Designing a minibinder for a Bifidobacterium DUF3846 domain-containing protein

Target sequence: MARNDTIDVLIIEPMKNPRRATIPNTLESLQHAVGGLIERIDLGDPEVDGWCNEEGKINGLAPNRAIRFLEDGPYGRKEEITDIICGTFVITGYDGEGHETSLTKQQADRWEQRFHDPEAIYRTPTGRIGMIPVHVL

Starting binder sequence: RRRRRRRYRFRVRVGGSYLELELTEDEVRRLRRDAGDDNAVFLYVNNGDVEFVFIFYFSDDDDKIYLEYRRRRRRRR

Predicted complex (target, then binder):
Amino acid sequence: MARNDTIDVLIIEPMKNPRRATIPNTLESLQHAVGGLIERIDLGDPEVDGWCNEEGKINGLAPNRAIRFLEDGPYGRKEEITDIICGTFVITGYDGEGHETSLTKQQADRWEQRFHDPEAIYRTPTGRIGMIPVHVL
Amino acid sequence: RRRRRRRYRFRVRVGGSYLELELTEDEVRRLRRDAGDDNAVFLYVNNGDVEFVFIFYFSDDDDKIYLEYRRRRRRRR
């Protein structure tokens, strides 16, 4: 039964490095981890899903990490922010058939490195927004 | 010939809360680029129950960085 199965995931909290965890493979465990109803994050990898609080921006959860994709253009590749995730999010594997799976070791290593450094949000006087990595001791 | 990268390090204490923030020159350059004609950005860093706000002002001659802080509070309506 899915209730008795567990999956190996990454949990990424604001202002912290990612941590590895084994959680029940249930909707309730994902909801508990993010603190509410879940929303899928597109990470650009067909074998990996992200999960965040669907109301995180509305409810004022802290900015956590930017989602960035390399974009090809006439002058080479450029990294662009496509989303800013607020609050805790979880990274799981995906089997292509609608089921979350454990991350493989290689997937966990890759995504742990990708989101390793905490990020802080910045704003300009006219309302432009971005995020940069920070090192807080 | 290698170019040396400068690092911007800020150390700040407010009561029992301490923050050490480090930014690379490339990161500050990205802030300056995004500031554009505004010549300013506000960087928000939470550490414990204190929100630190670094205010960068960019100019042709020199960059200025100011720090403000406040205790984090739930907003009321």

All structures and effects on binding described here came from computer predictions of the interface, and none was measured.

The first variant, E20R+E27F+V41Y, was a far poorer predicted binder than the starting design, which served as the baseline. In that design, binder residues E20, E27 and V41 lay against the target's L137, P133 and Y122, respectively. The variant could not be placed reliably on the target. Larger side chains may have crowded these sites, but no single replacement could be blamed.

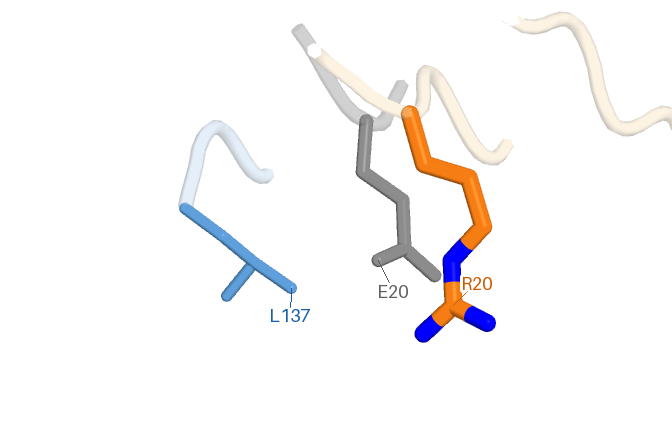
E20R beside target L137, with the variant overlaid on the earlier pose, the old side chain in gray, the new one in orange and the target in blue. Only one of the repeated predictions is pictured each time, with dashes for its possible hydrogen bonds; a bond that most other predictions lack is treated as absent in the text.

R1S left predicted binding essentially unchanged and was not kept. Neither arginine nor serine at the binder's N-terminus made lasting contact with the target.

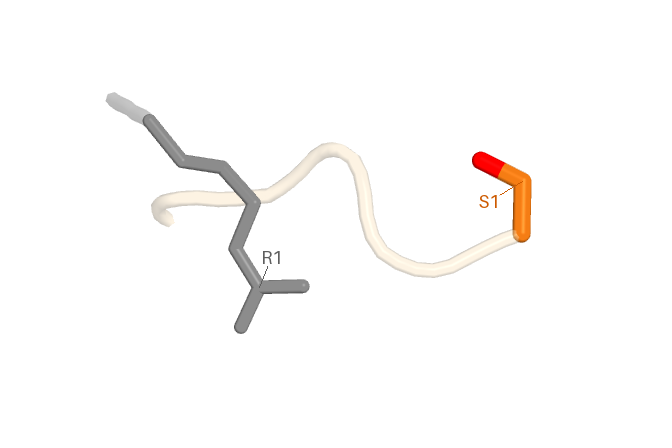
R1S, with the old binder overlaid on the new pose and no target residue near enough to draw.

E27Y+D38E+V41Q was expected to hurt binding severely. The binder's D38, in a loop, had hydrogen-bonded to target T124 and T126, rested against P125 and formed a salt bridge with R128. Glutamate preserved that charge, while glutamine put a polar group where V41 had met the ring of target Y122. With no dependable pose, their effects could not be separated from that of the bulkier residue at 27.

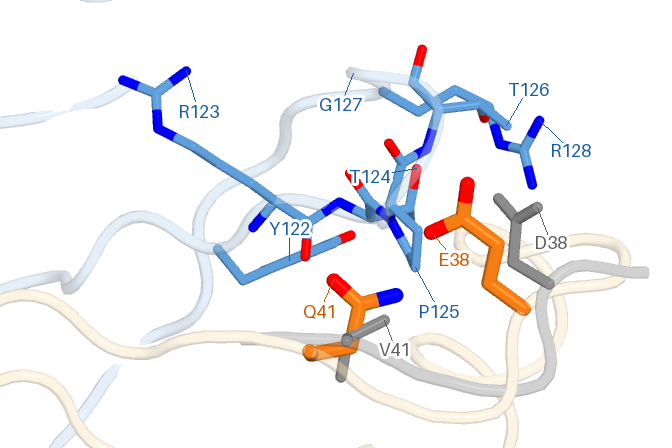
D38E and V41Q overlaid on the earlier pose, near target residues Y122 to R128.

For L21N+A35Y+D38N, the predicted effect was strongly negative, and the binding mode became uncertain. L21, on the binder's second strand, had covered target V134, a hydrophobic contact that asparagine is poorly suited to make. The variant also removed the charge facing target R128 and put a large ring at helix position 35, whose backbone had bonded to that arginine.

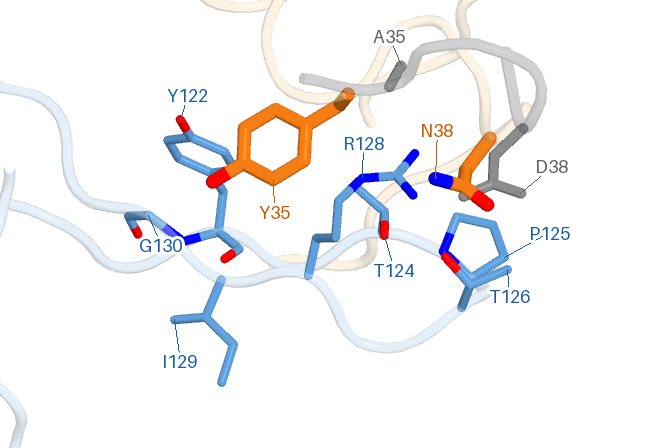
D38N and A35Y overlaid on the earlier pose, with target Y122, T124, T126 and R128.

L21Q+D38S+L43V also gave a much poorer predicted binder with no reliable placement. Positions 21 and 38 again lost their hydrophobic character and charge, respectively. L43, on the binder's third strand, had nestled among target A120, Y122 and I132, and the shorter valine may have left this patch underfilled.

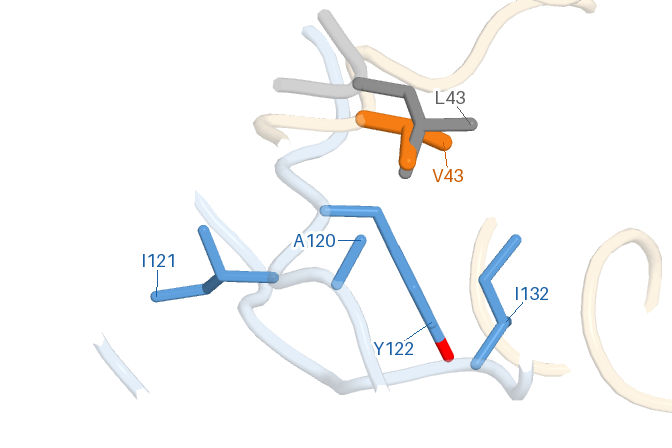
L43V with target A120, I121, Y122 and I132.

The predicted effect of Y18F+D34A+V41F was large and negative, and no trustworthy pose emerged. Binder Y18 had made no consistent contact, but D34 in the helix had leaned on target Y122 and hydrogen-bonded to it. Alanine cannot make that side-chain bond, and phenylalanine at 41 may have crowded the same tyrosine.

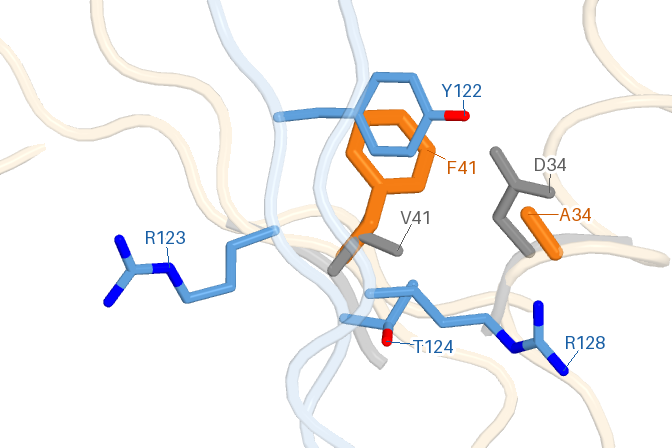
D34A and V41F with target Y122, R123, T124 and R128.

E20F+A35K+L43M was expected to hurt greatly. It too lacked a convincing pose, so any explanation was tentative. Lysine brought a positive charge to a position near target R128, methionine changed the shape presented to A120, Y122 and I132, and phenylalanine added bulk beside L137.

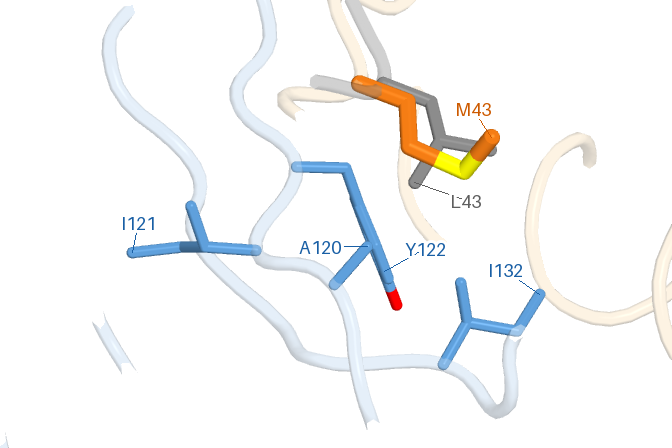
L43M with target A120, I121, Y122 and I132.

F42E alone produced a far poorer predicted binder. The binder's F42 had paired through its backbone with target R123 and laid its ring against P125. Glutamate kept the backbone bond but lost the proline contact. Nearby, binder A40 also left P125, and D38 lost its hydrogen bond to target T124. Aromatic rings stack well on proline, so the ring probably helped hold this end of the interface in place.

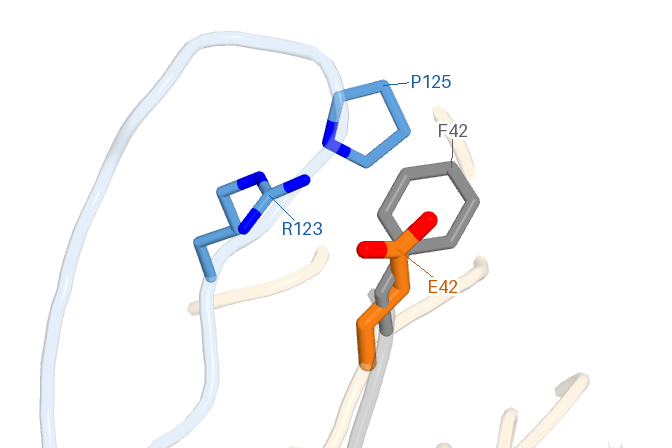
F42E with target R123 and P125.

With E20D+L23Y+N46D, the predicted effect was again strongly negative. The replaced sites looked largely intact: binder D20 stayed on target L137 and added a backbone hydrogen bond, Y23 met I132 as leucine had, and D46 only grazed M15, like the asparagine before it. Elsewhere, binder A40 and Y44 stopped packing against target P125 and I121. The local contacts did not explain so large a drop.

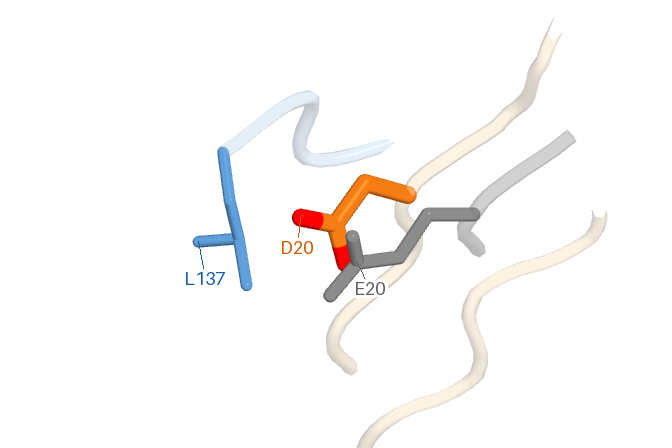
E20D beside target L137.

D34T+Y44W+N46V was a much poorer predicted binder whose position on the target was unresolved. The binder's Y44 had paired backbones with target I121 and spread its ring over I121 and R123. Tryptophan may have been too large there, or threonine may have failed to reproduce the bond from D34 to target Y122. Position 46 had had little contact to lose.

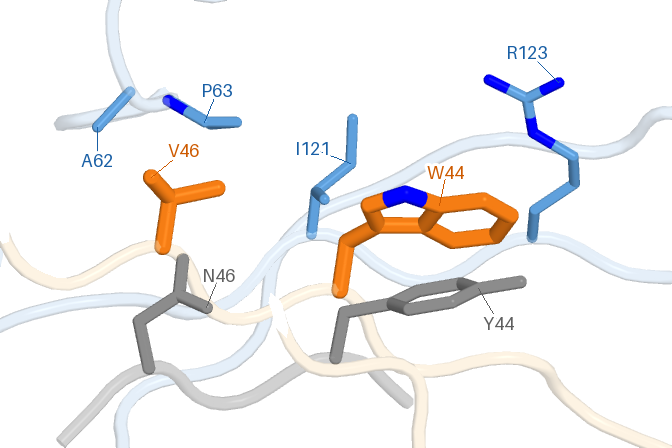
Y44W and N46V with target A62, P63, I121 and R123.

N46Y was expected to help binding and became the baseline. Where asparagine had only brushed target M15, tyrosine reached A62 and P63 in a target loop. Binder V45 also settled against M15, although L19 lost contact with target V136. The gain probably came from a ring large enough to cover this small nonpolar surface, which aspartate had not reached.

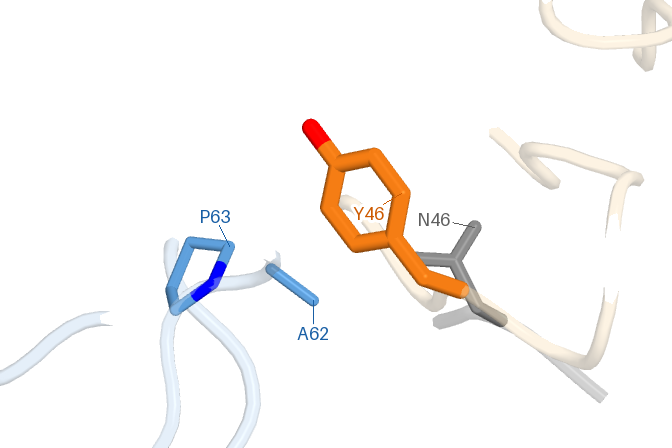
N46Y with target A62 and P63.

On the new baseline, E22H+L31Y+A35F had a strongly negative predicted effect. Binder H22 touched target H135 but lacked the backbone bond that E22 had made to it. L31 had sat between target Y122 and I132, whereas tyrosine shifted to I132 and P133, and F35 took up contact with Y122 and T124. Binder E20 also lost its backbone bond to target L137. The bulkier helix may have disturbed the neighboring strand pairing, outweighing the new packing.

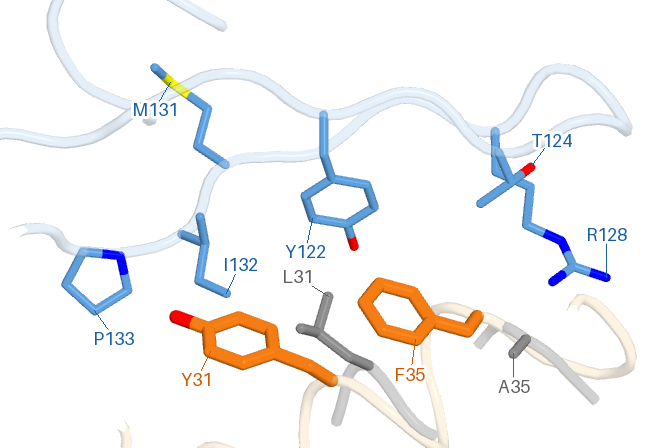
L31Y and A35F with target Y122, T124, I132 and P133, the old binder overlaid on the new pose.

E20R+R30W+F42Y was expected to hurt considerably. Binder R20 kept the contacts with target L137. Tryptophan at 30 removed a positive charge near target R68, packed against Y122 and I132, and hydrogen-bonded to Y122, all of which looked favorable. However, neither Y42 nor A40 of the binder now rested on target P125. That loss echoed F42E, though it could not be assigned to one replacement.

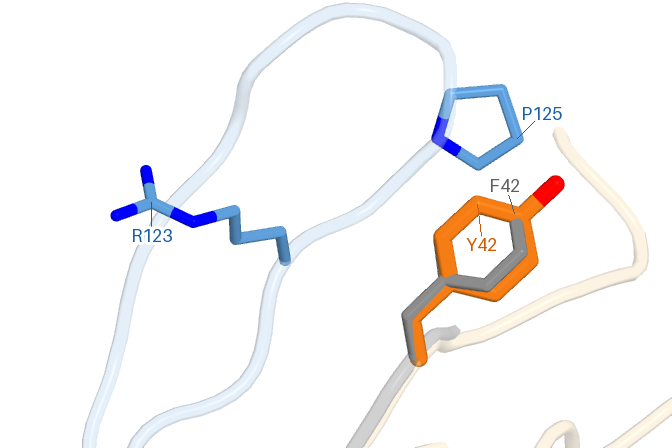
F42Y with target R123 and P125.

E22S+E27L+Y44R made a poorer predicted binder, by a more moderate margin. Target H135 lost its backbone bond to binder position 22 and its hydrogen bond to E27. Arginine at 44 kept the backbone pairing with target I121 but gave up the ring's packing and placed a positive charge beside R123. Binder V41 also slipped off target Y122. Repulsion and lost packing were both plausible causes.

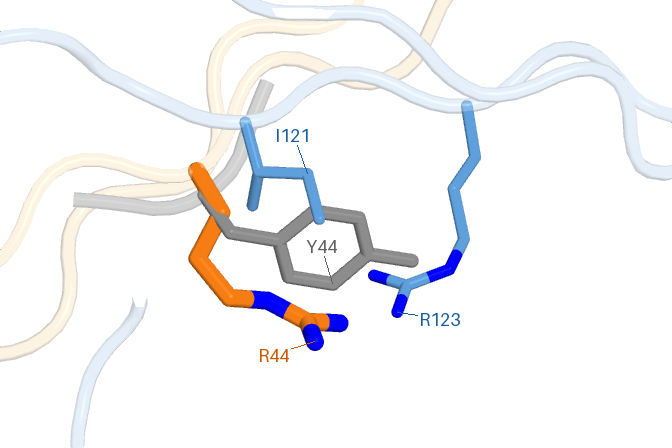
Y44R with target I121 and R123.

The predicted effect of D38E+F42Y+Y44F was neutral, and the baseline stayed. Binder E38 retained the aspartate's contacts, including the salt bridge to target R128, and added a bond to the T126 backbone. Y42 lay on target P125 and F44 on I121 and R123, as the previous rings had. This suggested that the rings mattered more than their hydroxyl groups, and that D38E and F42Y need not have caused the earlier losses.

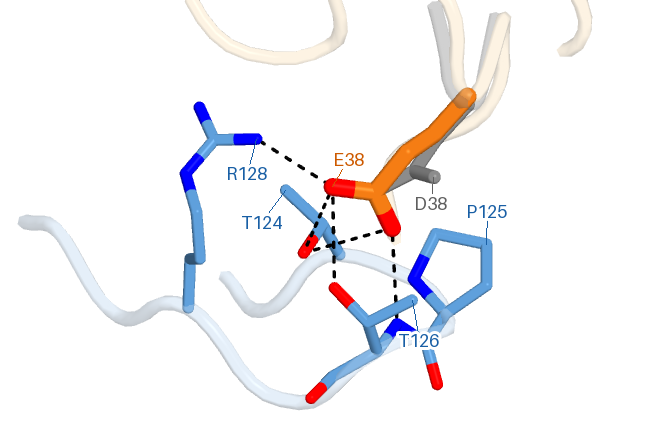
D38E with target T124, P125, T126 and R128.

E27A+A40I+F42Y gave a better predicted binder and was carried forward as the baseline. Alanine at 27 gave up contacts with target P133 and H135 and sat against I132 instead, while binder R30 gained a hydrogen bond to the backbone of target M131. I40 and Y42 both lay on target P125. Isoleucine may have covered the proline more fully, and alanine may have let the helix sit closer, but neither was tested alone.

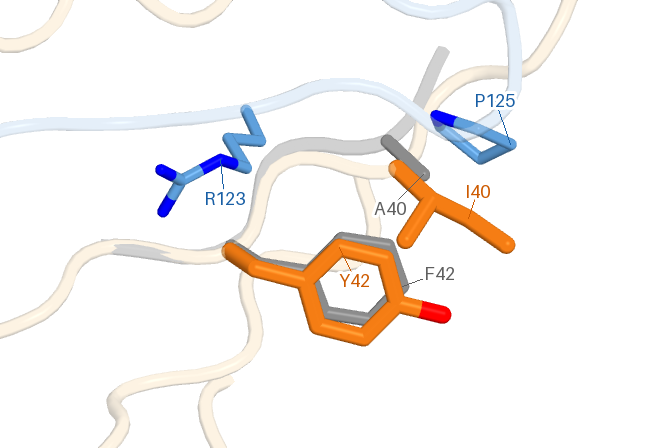
F42Y and A40I with target R123 and P125.

R1S+N47L+R75P had a positive predicted effect and was kept. Binder N47 had made no lasting contact, whereas leucine packed against target M15, extending the third strand's hydrophobic contacts. Binder D34 gained contact with target R128, and R30 lost its bond to M131. Positions 1 and 75 stayed off the interface and R1S had been neutral alone, so N47L was the likeliest contributor, though it was not isolated.

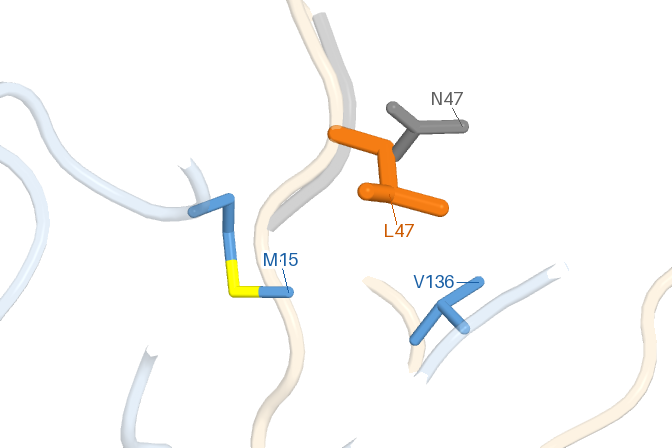
N47L with target M15 and V136.

This variant was the best overall, a far better predicted binder than the start, with a confidently modelled interface. It carried R1S+E27A+A40I+F42Y+N46Y+N47L+R75P.

Final binder sequence: SRRRRRRYRFRVRVGGSYLELELTEDAVRRLRRDAGDDNIVYLYVYLGDVEFVFIFYFSDDDDKIYLEYRRRRRPRR

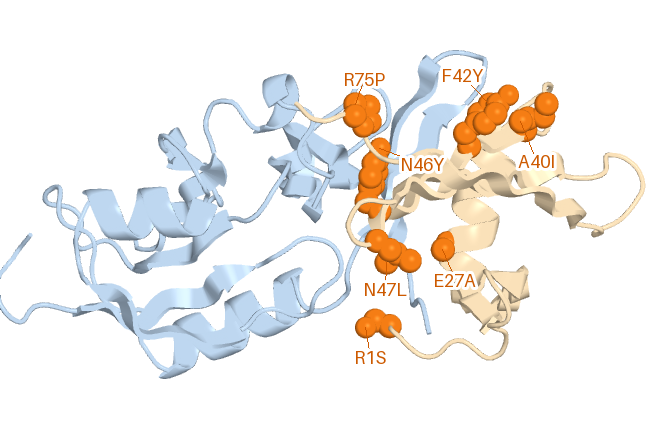
The final complex, with the target in pale blue, the binder in pale orange and side chains that differ from the start as orange spheres.

Overall, the predictions favored a binder that paired backbones with two stretches of the target: binder positions 42 and 44 with R123 and I121, and positions 20 and 22 with L137 and H135. Between them, binder L21, L23, L31, V41 and L43 gave aliphatic cover to target V134, I132, Y122 and A120, and D34 hydrogen-bonded to Y122. Phenylalanine or tyrosine suited binder positions 42 and 44, and tyrosine at 46 reached target A62 and P63. The best design also had alanine at 27 against target I132, isoleucine at 40 against P125 and leucine at 47 against M15. Either acidic residue was accepted at binder position 38, although its salt bridge was absent from the final model.

The clearest thing to avoid was trading the ring at binder position 42 for glutamate, which uncovered target P125. The predictions also disfavored arginine at 44 beside target R123, polar residues at 21, larger residues at 31, 35 and 41, and replacing D34 or L43, though these were only seen alongside other replacements.